Reading a nanobody interface one variant at a time

The target is a SnoaL-like domain-containing protein from Actinomycetes, and the sequence used here may be just one domain of it.

Target sequence: MTVEDLTLLRYYAAVDANDYTAALALVSPDIEFSIVLPDRTIRGSDRDGISDYLNGRGEANRRHTPLRTGRDGDLEFVYGAVIENDTVTTGHFLAAARIDTDGRLAGYQVVFEPQPVLLPKETDGE

The binder is a nanobody of 113 residues, with three variable loops, CDR1 to CDR3, on a supporting framework.

Starting sequence: EVQLVESGGGVVQPGGSLRLSCVASRILFSGYTMAWYRQTPGNQRDWLATILADGSTYYADSVKGRFTVSRDNAKNTVYLQMNSLRPEDTALYYCRDSVYDYWGQGTLVTVSS

Co-folded model of the target and the binder:
């Protein structure tokens, strides 16, 4: 299984494409989740909560660019950059998700922070 | 709830200058990335400039060298200094919070002789 095969990465690709139908297809109906932003935490215990979050944000030119990934059993991990307008890194996210036997996100935690930047700057390839 | 209020728009001659302000309330402003956009009728909003929490700035090519974004965290305010204005800069100008995707109501800039 490759990095492209992580469910979290497919979820973010769908979110970044503003294809929320595809994104929600990767989410368990009974997902438990926490989304931590600089001064607000959004929590829920079903897929409708994820749907409300995604639809409440509206469309944006935003990408979740993975920088480091990992898997340990049914847990997936992603540390990545949030890129807006093709060029602006607005901050970084750290996500973990438990994948159920149907291949869906059943537990999901993400933290977004504008700072600190954990990895050295890339001089090329950004 | 977060509110973003733009001001400073108006009518100006080509070649003139304006400074727009955006005041944010009910957020920890110093930790936020703030951006300016503009929109003409029937078109999508165009990104113009972004200022990060650490003060780093980024600009769209169409305004680079003419527009300057800055912030005053003590006043919860982000500014857009617009110089060498052209008729094509006529638009409704918005500020935006890139963390929570809040938008202001906009301030109108008209550049005409």

The site on the target takes in Leu37 to Arg40, the helix residue Arg57, the strand residue Arg62, a stretch from Glu84 to Thr90, and Phe112, Pro114 and Gln115. Residues are numbered sequentially along each chain, without an antibody numbering scheme.

All structures and changes in binding described here are computer predictions, with no laboratory measurement behind them. Each variant is made from the best design so far, called the parent sequence, and compared with it. Substitutions always refer to the binder.

1. Q: What happens when Y100E replaces an aromatic ring in CDR3 with an acid? A: The substitution is predicted to be harmful, and the parent sequence stays. Binder Tyr100 rests against target Leu37, Asp39 and Arg40, and hydrogen-bonds to Asp39. Glutamate offers less surface and brings negative charge toward that aspartate. Either could matter, but the variant has no reliable modelled pose in which to check.

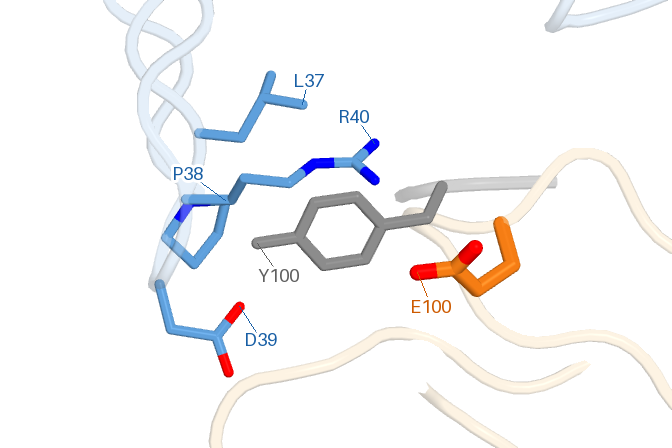
Y100E is laid onto the earlier design's pose near target Leu37, Pro38, Asp39 and Arg40, with the old side chain gray, the new one orange and target residues blue. In every panel, a dashed line is a polar contact in that particular model; the discussion ignores those that don't recur across predictions.

2. Q: How does Y102G, at the end of CDR3, compare? A: It ranks lower and is dropped. Binder Tyr102 hydrogen-bonds to target Arg40. Glycine removes the side chain and makes the backbone more flexible, so the cost may lie in the contact or in the shape of the loop. The prediction leaves the new complex uncertain.

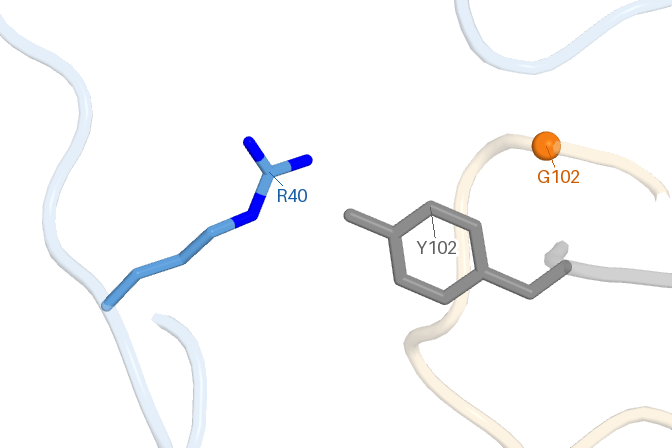
Y102G is shown with target Arg40.

3. Q: What comes of combining Y58F in CDR2 with R96I and V99T in CDR3? A: The variant underperforms in silico and is not kept. In the parent sequence, Tyr58 lies against target Val88, Arg96 forms a salt bridge with target Glu84, and Val99 nestles against target Pro38 and Phe112. The substitutions remove a hydroxyl, erase a charge and make a nonpolar side chain polar, respectively. No dependable pose emerges, and the blame cannot be divided.

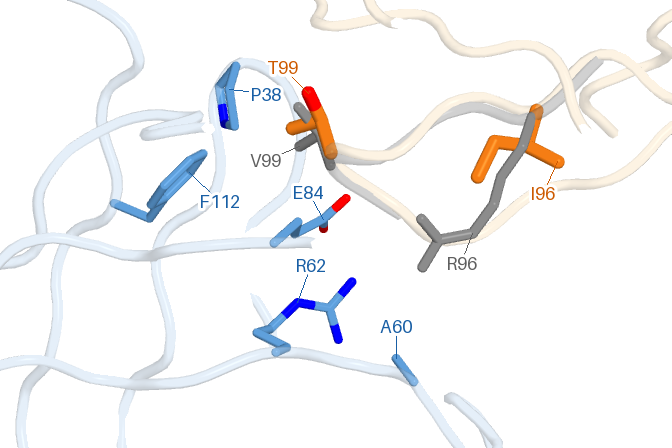
V99T and R96I are laid onto the earlier design's pose near target Pro38, Arg62, Glu84 and Phe112.

4. Q: What does T33I do in CDR1? A: It is strongly favored by the calculation and joins the parent sequence. Binder Thr33 packs against target Thr90, while isoleucine keeps that contact and also reaches Phe112 and Pro114. A larger, wholly nonpolar side chain probably covers this hydrophobic patch better. Elsewhere, binder Ser98 gains a backbone hydrogen bond to target Arg62, and binder Val99 gives up its contact with Phe112.

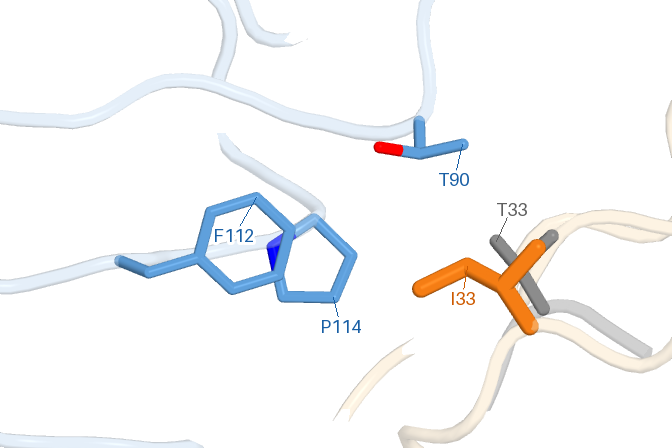
T33I is shown with target Thr90, Phe112 and Pro114.

5. Q: How do L28K and Y32T in CDR1 fare alongside S98K in CDR3? A: Together they rank far lower, so none is retained. Binder Leu28 only grazes target Asp39, but Tyr32 both packs against it and hydrogen-bonds to it. Binder Ser98 hydrogen-bonds to target Glu84 and, through its backbone, to Arg57 and Arg62. Threonine may be too short to replace Tyr32, and lysine may crowd those arginines, though there is no trustworthy pose to confirm either idea.

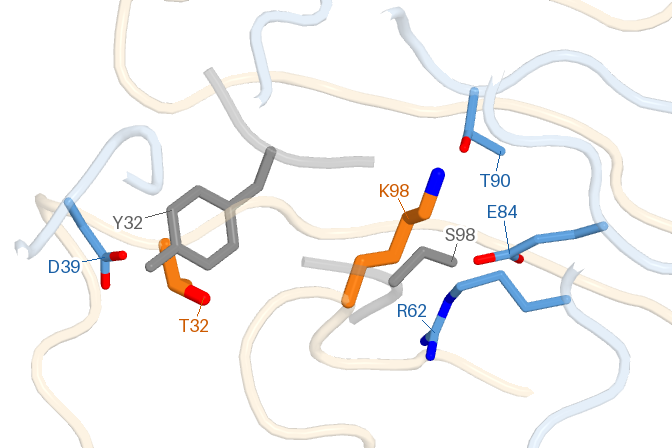
S98K and Y32T are shown with target Asp39, Arg62, Glu84 and Thr90.

6. Q: What follows from L28N and S30R in CDR1, with Y58H in CDR2? A: The set is predicted to be harmless but brings no clear gain, and the parent sequence stands. Binder His58 packs on target Val88 as tyrosine does, suggesting that a smaller ring will serve. Binder Asn28 makes a backbone hydrogen bond to target Asp39, and position 30 has no lasting contact as serine or arginine. Binder Tyr100 adds a hydrogen bond to the backbone of target Arg40, yet extra bonds do not lift the ranking.

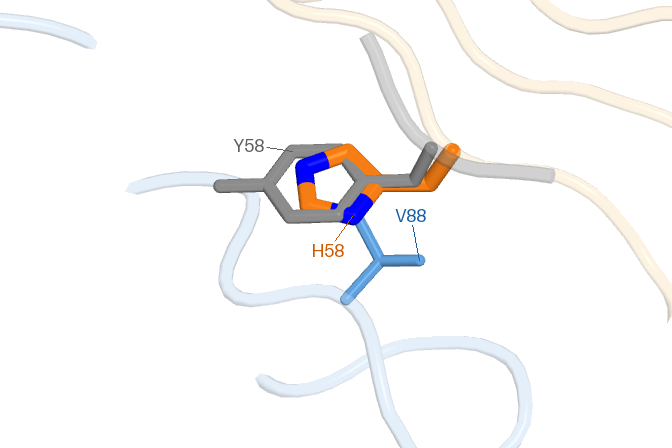
Y58H is shown with target Val88.

7. Q: What if L28N and Y58H are paired with R96K in CDR3? A: This variant outperforms the parent sequence in silico by a wide margin, and all three substitutions are carried forward. Binder Asn28 merely brushes target Asp39, and His58 stays on target Val88. In the current parent model, Arg96 sits near the like charge of target Arg62. Lysine is near it too, but also packs on target Ala60 and forms a salt bridge with Glu84. Other gains link binder Arg45 to target Glu59 by a salt bridge, binder Ala53 to target Pro114 by packing, and the backbones of binder Asp101 and target Gly58 by a hydrogen bond. Variant 6 points to R96K as the likely cause, perhaps because its compact charged tip fits better, but it is not tested alone.

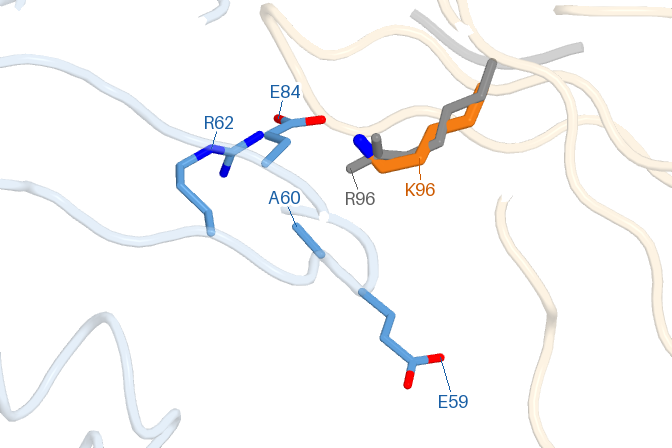
R96K is shown with target Glu59, Ala60, Arg62 and Glu84.

8. Q: Where do Y32F in CDR1, L52F in CDR2 and K96R in CDR3 leave the design? A: Much lower in the ranking, so the parent sequence is unchanged. Phenylalanine at binder position 32 lacks the hydroxyl for a hydrogen bond to target Asp39. At position 52 it adds bulk where leucine only skims target Val88, Thr89 and Thr90. K96R undoes the lysine that reaches target Ala60 and Glu84. Any of these could contribute, and the variant's placement is too uncertain to tell.

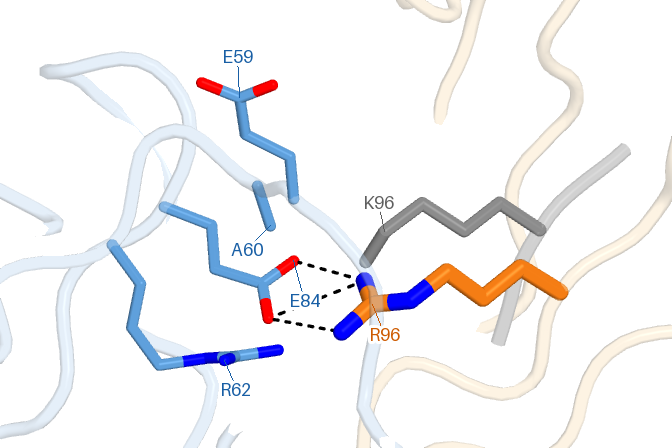
K96R is shown with target Glu59, Ala60, Arg62 and Glu84.

9. Q: What is the effect of three neighboring CDR3 substitutions, V99Y, Y100T and D101N? A: They are heavily disfavored by the calculation and discarded. Binder Val99 fits against target Pro38, Tyr100 covers target Leu37, Asp39 and Arg40, and Asp101 forms salt bridges with target Arg57 and Arg62. The variant enlarges the first, shrinks the second and neutralizes the third. It finds no convincing pose, which suggests that this stretch matters without singling out a residue.

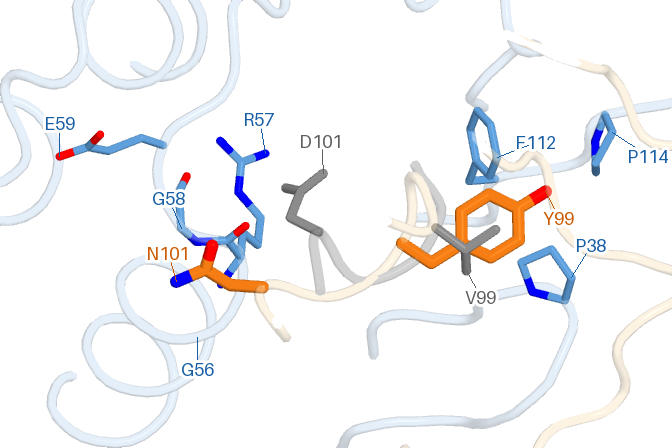
D101N and V99Y are shown with target Pro38, Arg57, Gly58 and Phe112.

10. Q: How does Y100E do in the company of G31A in CDR1 and L52S in CDR2? A: The variant ranks lower and is set aside. Binder Glu100 packs on target Leu37 and Arg40 and forms a salt bridge with the latter, but loses tyrosine's contacts with Asp39. Binder Ala31, like glycine, hardly meets target Pro38 and Pro114, while Ser52 falls out of contact. Binder Ser98 picks up packing on target Thr90. The result agrees with variant 1 and shows that a new salt bridge does not guarantee a predicted gain.

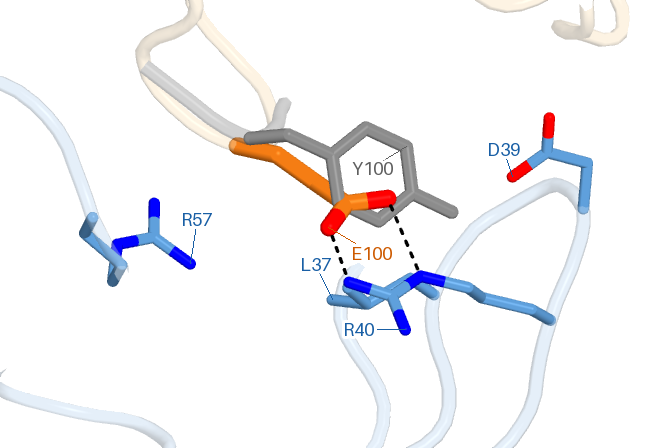
Y100E is shown with target Leu37, Asp39, Arg40 and Arg57.

11. Q: What does Y32H do by itself in CDR1? A: It is predicted to be harmless, ranking about level, and the parent sequence keeps its tyrosine. Binder His32 reproduces both the packing and the hydrogen bond with target Asp39. Each side chain is a ring that can donate a hydrogen bond, which probably explains why they are interchangeable here.

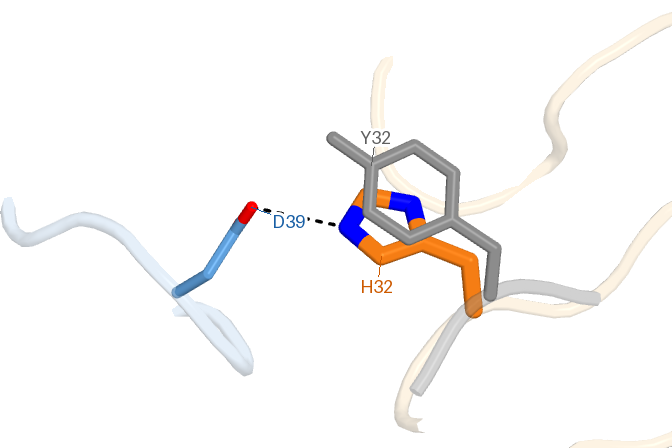
Y32H is shown with target Asp39.

12. Q: What results from D54E in CDR2 with V99I and Y100D in CDR3? A: The calculation finds little difference, so the parent sequence remains. Binder position 54 trades its hydrogen bond to target Gln115 for a faint contact. Binder Asp100 gives up tyrosine's packing and hydrogen bonding for a salt bridge with target Arg40. Meanwhile, binder Ile99 stays on target Pro38 and extends to Leu37 and Phe112. That extra packing may offset the lost ring, although the effects are not separated. Tyr100 is evidently replaceable in some settings.

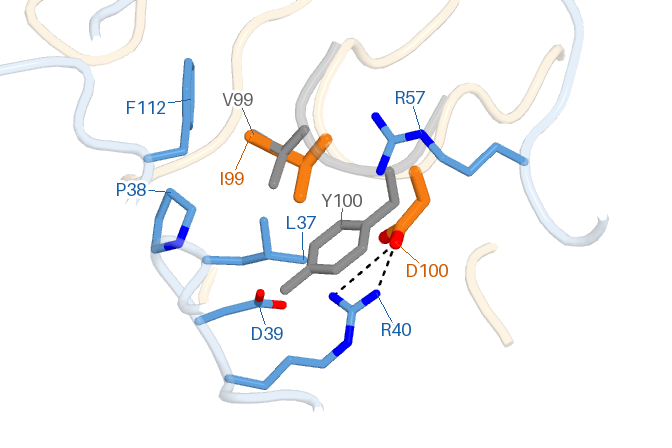
V99I and Y100D are shown with target Leu37, Pro38, Arg40 and Phe112.

13. Q: How are I27P and N28D in CDR1 received together with Y100R in CDR3? A: They are predicted to be very harmful and go no further. Binder Ile27 and Asn28 both lie at the fringe of target Asp39. Proline restricts the backbone, aspartate puts a like charge near Asp39, and arginine replaces Tyr100 beside the positive target Arg40. With no reliable pose, these remain possible explanations only.

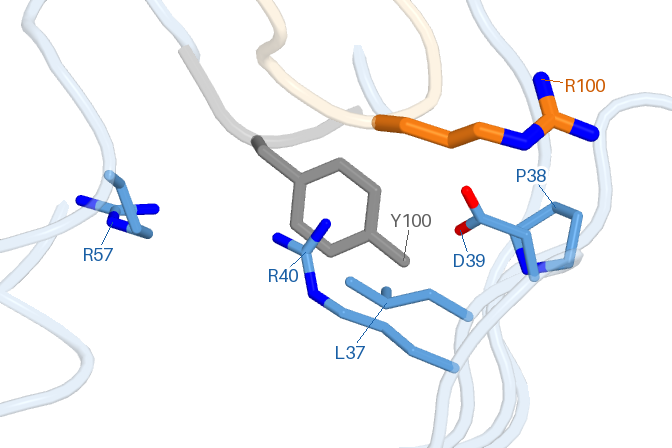
Y100R is shown with target Leu37, Asp39, Arg40 and Arg57.

14. Q: What about G31L and Y32H in CDR1, plus L52P in CDR2? A: The combination is predicted to be helpful and becomes the parent sequence. Binder Leu31 packs on target Pro38, which glycine scarcely reaches. His32 keeps the hydrogen bond to target Asp39 without the packing, and Pro52 lightly touches target Val88 and Thr89. Binder Ser98 gains a backbone hydrogen bond to target Arg57. Lost are the salt bridge from binder Arg45 to target Glu59 and the packing of binder Lys96 and Asp101 on target Ala60 and Arg57, respectively. Since Y32H alone is neutral, leucine's nonpolar contact is a plausible source of the gain, but proline may also help by stiffening CDR2.

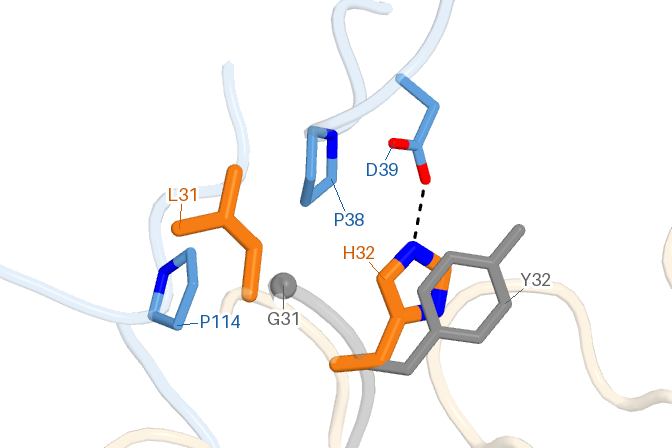
Y32H and G31L are shown with target Pro38, Asp39 and Pro114.

15. Q: How does the design respond to N28D in CDR1 with S98W and V99G in CDR3? A: It underperforms severely in silico, and the substitutions are rejected. Binder Asn28 has a backbone hydrogen bond to target Asp39, where an added acid may be repelled. Tryptophan may not fit where binder Ser98 bonds to target Arg57, Arg62 and Glu84, and glycine removes the side chain with which Val99 meets target Pro38. The modelled arrangement is too doubtful to distinguish these causes.

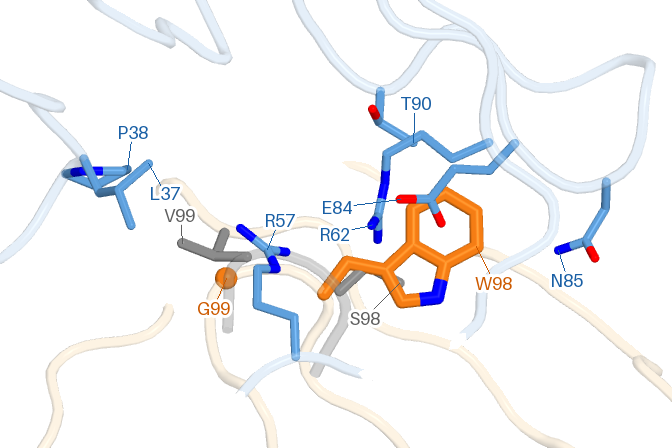
S98W and V99G are laid onto the earlier design's pose near target Pro38, Arg57, Arg62 and Glu84.

16. Q: What does Y100R do when it is the only substitution? A: It is disfavored by the calculation, and Tyr100 stays. Binder Arg100 forms a salt bridge with target Asp39, but leaves Leu37 and sits near the like charge of Arg40. Binder Asn28 and His32 also lose their hydrogen bonds to Asp39, with Asn28 bonding to the backbone of target Pro38 instead. Because the target has opposite charges side by side here, attracting one probably risks repelling the other.

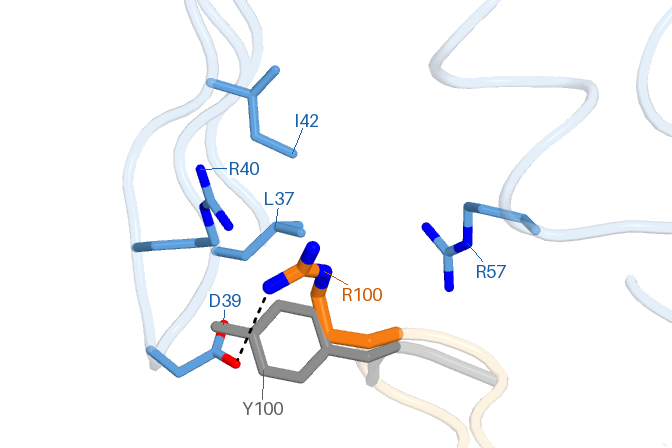
Y100R is shown with target Leu37, Asp39, Arg40 and Arg57.

17. Q: What happens when D101Q swaps an acid in CDR3 for a longer amide? A: The variant ranks far lower, and the parent sequence keeps Asp101. Its salt bridges with target Arg57 and Arg62 disappear, as do the backbone hydrogen bonds from binder Ser98 to those arginines. Glutamine does pack on target Arg57, Gly58, Ala60 and Arg62 and hydrogen-bonds to Glu84. Binder Lys96 also regains its salt bridge with Glu84, while binder Ile33 and Asp54 pack on target Pro114 and Gln115, respectively. None of this compensates, which suggests that the negative charge is what counts.

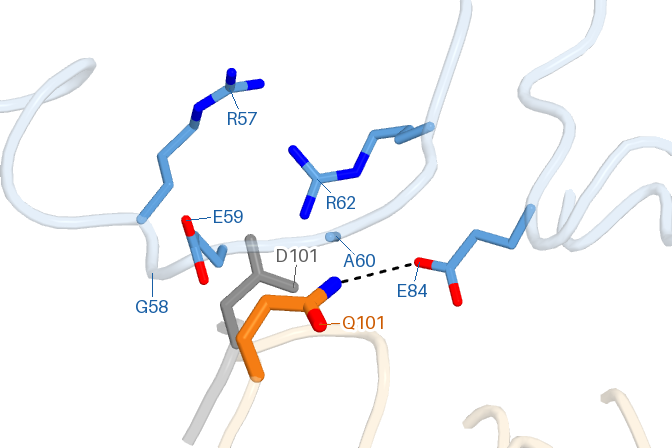
D101Q is shown with target Arg57, Gly58, Ala60, Arg62 and Glu84.

18. Q: What is the outcome of I27Y in CDR1 with V99Y and D101N in CDR3? A: The predicted harm is large, and the variant is not adopted. Binder Ile27 makes only a glancing contact with target Asp39. Tyrosine may be too large for the place of binder Val99 against target Pro38, and Asn101 cannot form salt bridges with target Arg57 and Arg62. No credible pose is found. The lost charge is a reasonable suspect given variant 17, though the other substitutions may add to it.

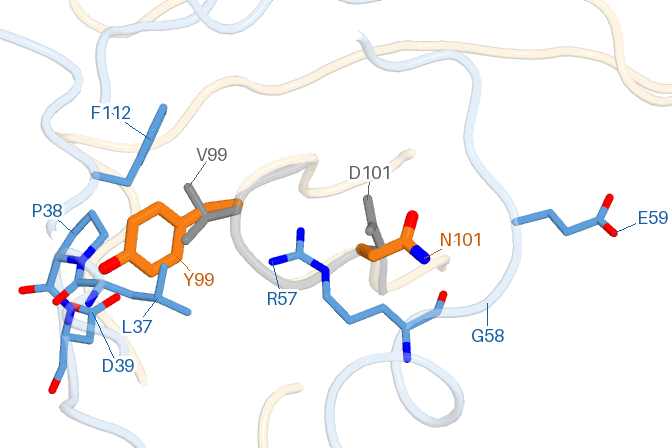
V99Y and D101N are laid onto the earlier design's pose near target Pro38, Arg57, Gly58 and Phe112.

The best design overall is variant 14, which carries L28N, G31L, Y32H, T33I, L52P, Y58H and R96K. It ranks far higher than the starting sequence, and its interface is predicted with confidence.

Final sequence: EVQLVESGGGVVQPGGSLRLSCVASRINFSLHIMAWYRQTPGNQRDWLATIPADGSTHYADSVKGRFTVSRDNAKNTVYLQMNSLRPEDTALYYCKDSVYDYWGQGTLVTVSS

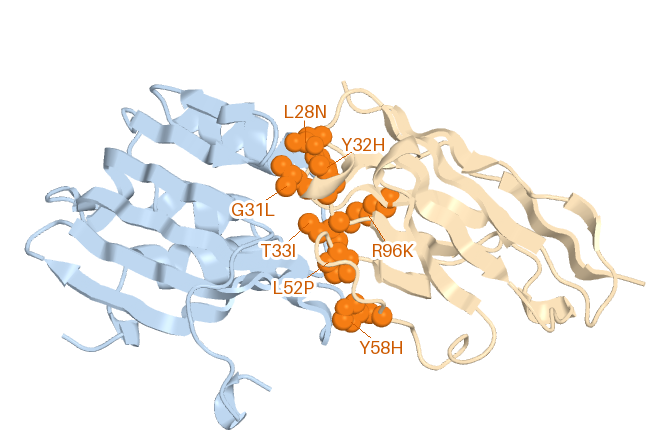
The whole final complex is shown with the target pale blue, the binder pale orange and the side chains that differ from the start as orange spheres.

What does this target want from a binder? The predictions favor nonpolar cover for its hydrophobic surfaces, most clearly isoleucine at binder position 33 against target Thr90 and Phe112. Target Pro38 is met by valine at 99, where isoleucine also appears acceptable, and by leucine at 31, whose individual benefit is unproven. Binder Trp47, Thr50 and a ring at 58 cover target Val88, while binder Tyr37 hydrogen-bonds to target Asn85.

Among the polar positions, the predictions favor aspartate at binder position 101, facing target Arg57 and Arg62, with a small serine at 98 bonding to those arginines and Glu84. Lysine seems preferable to arginine at 96, although its salt bridge is absent from the final model. Target Asp39 is suited by ring-shaped hydrogen-bond donors: tyrosine or histidine at binder position 32, and tyrosine at 100.

The calculations argue against neutralizing binder Asp101, putting glutamate or arginine at 100, or reducing Tyr102 to glycine. Bulky residues at 98 or 99 also look risky, though they appear only alongside other substitutions.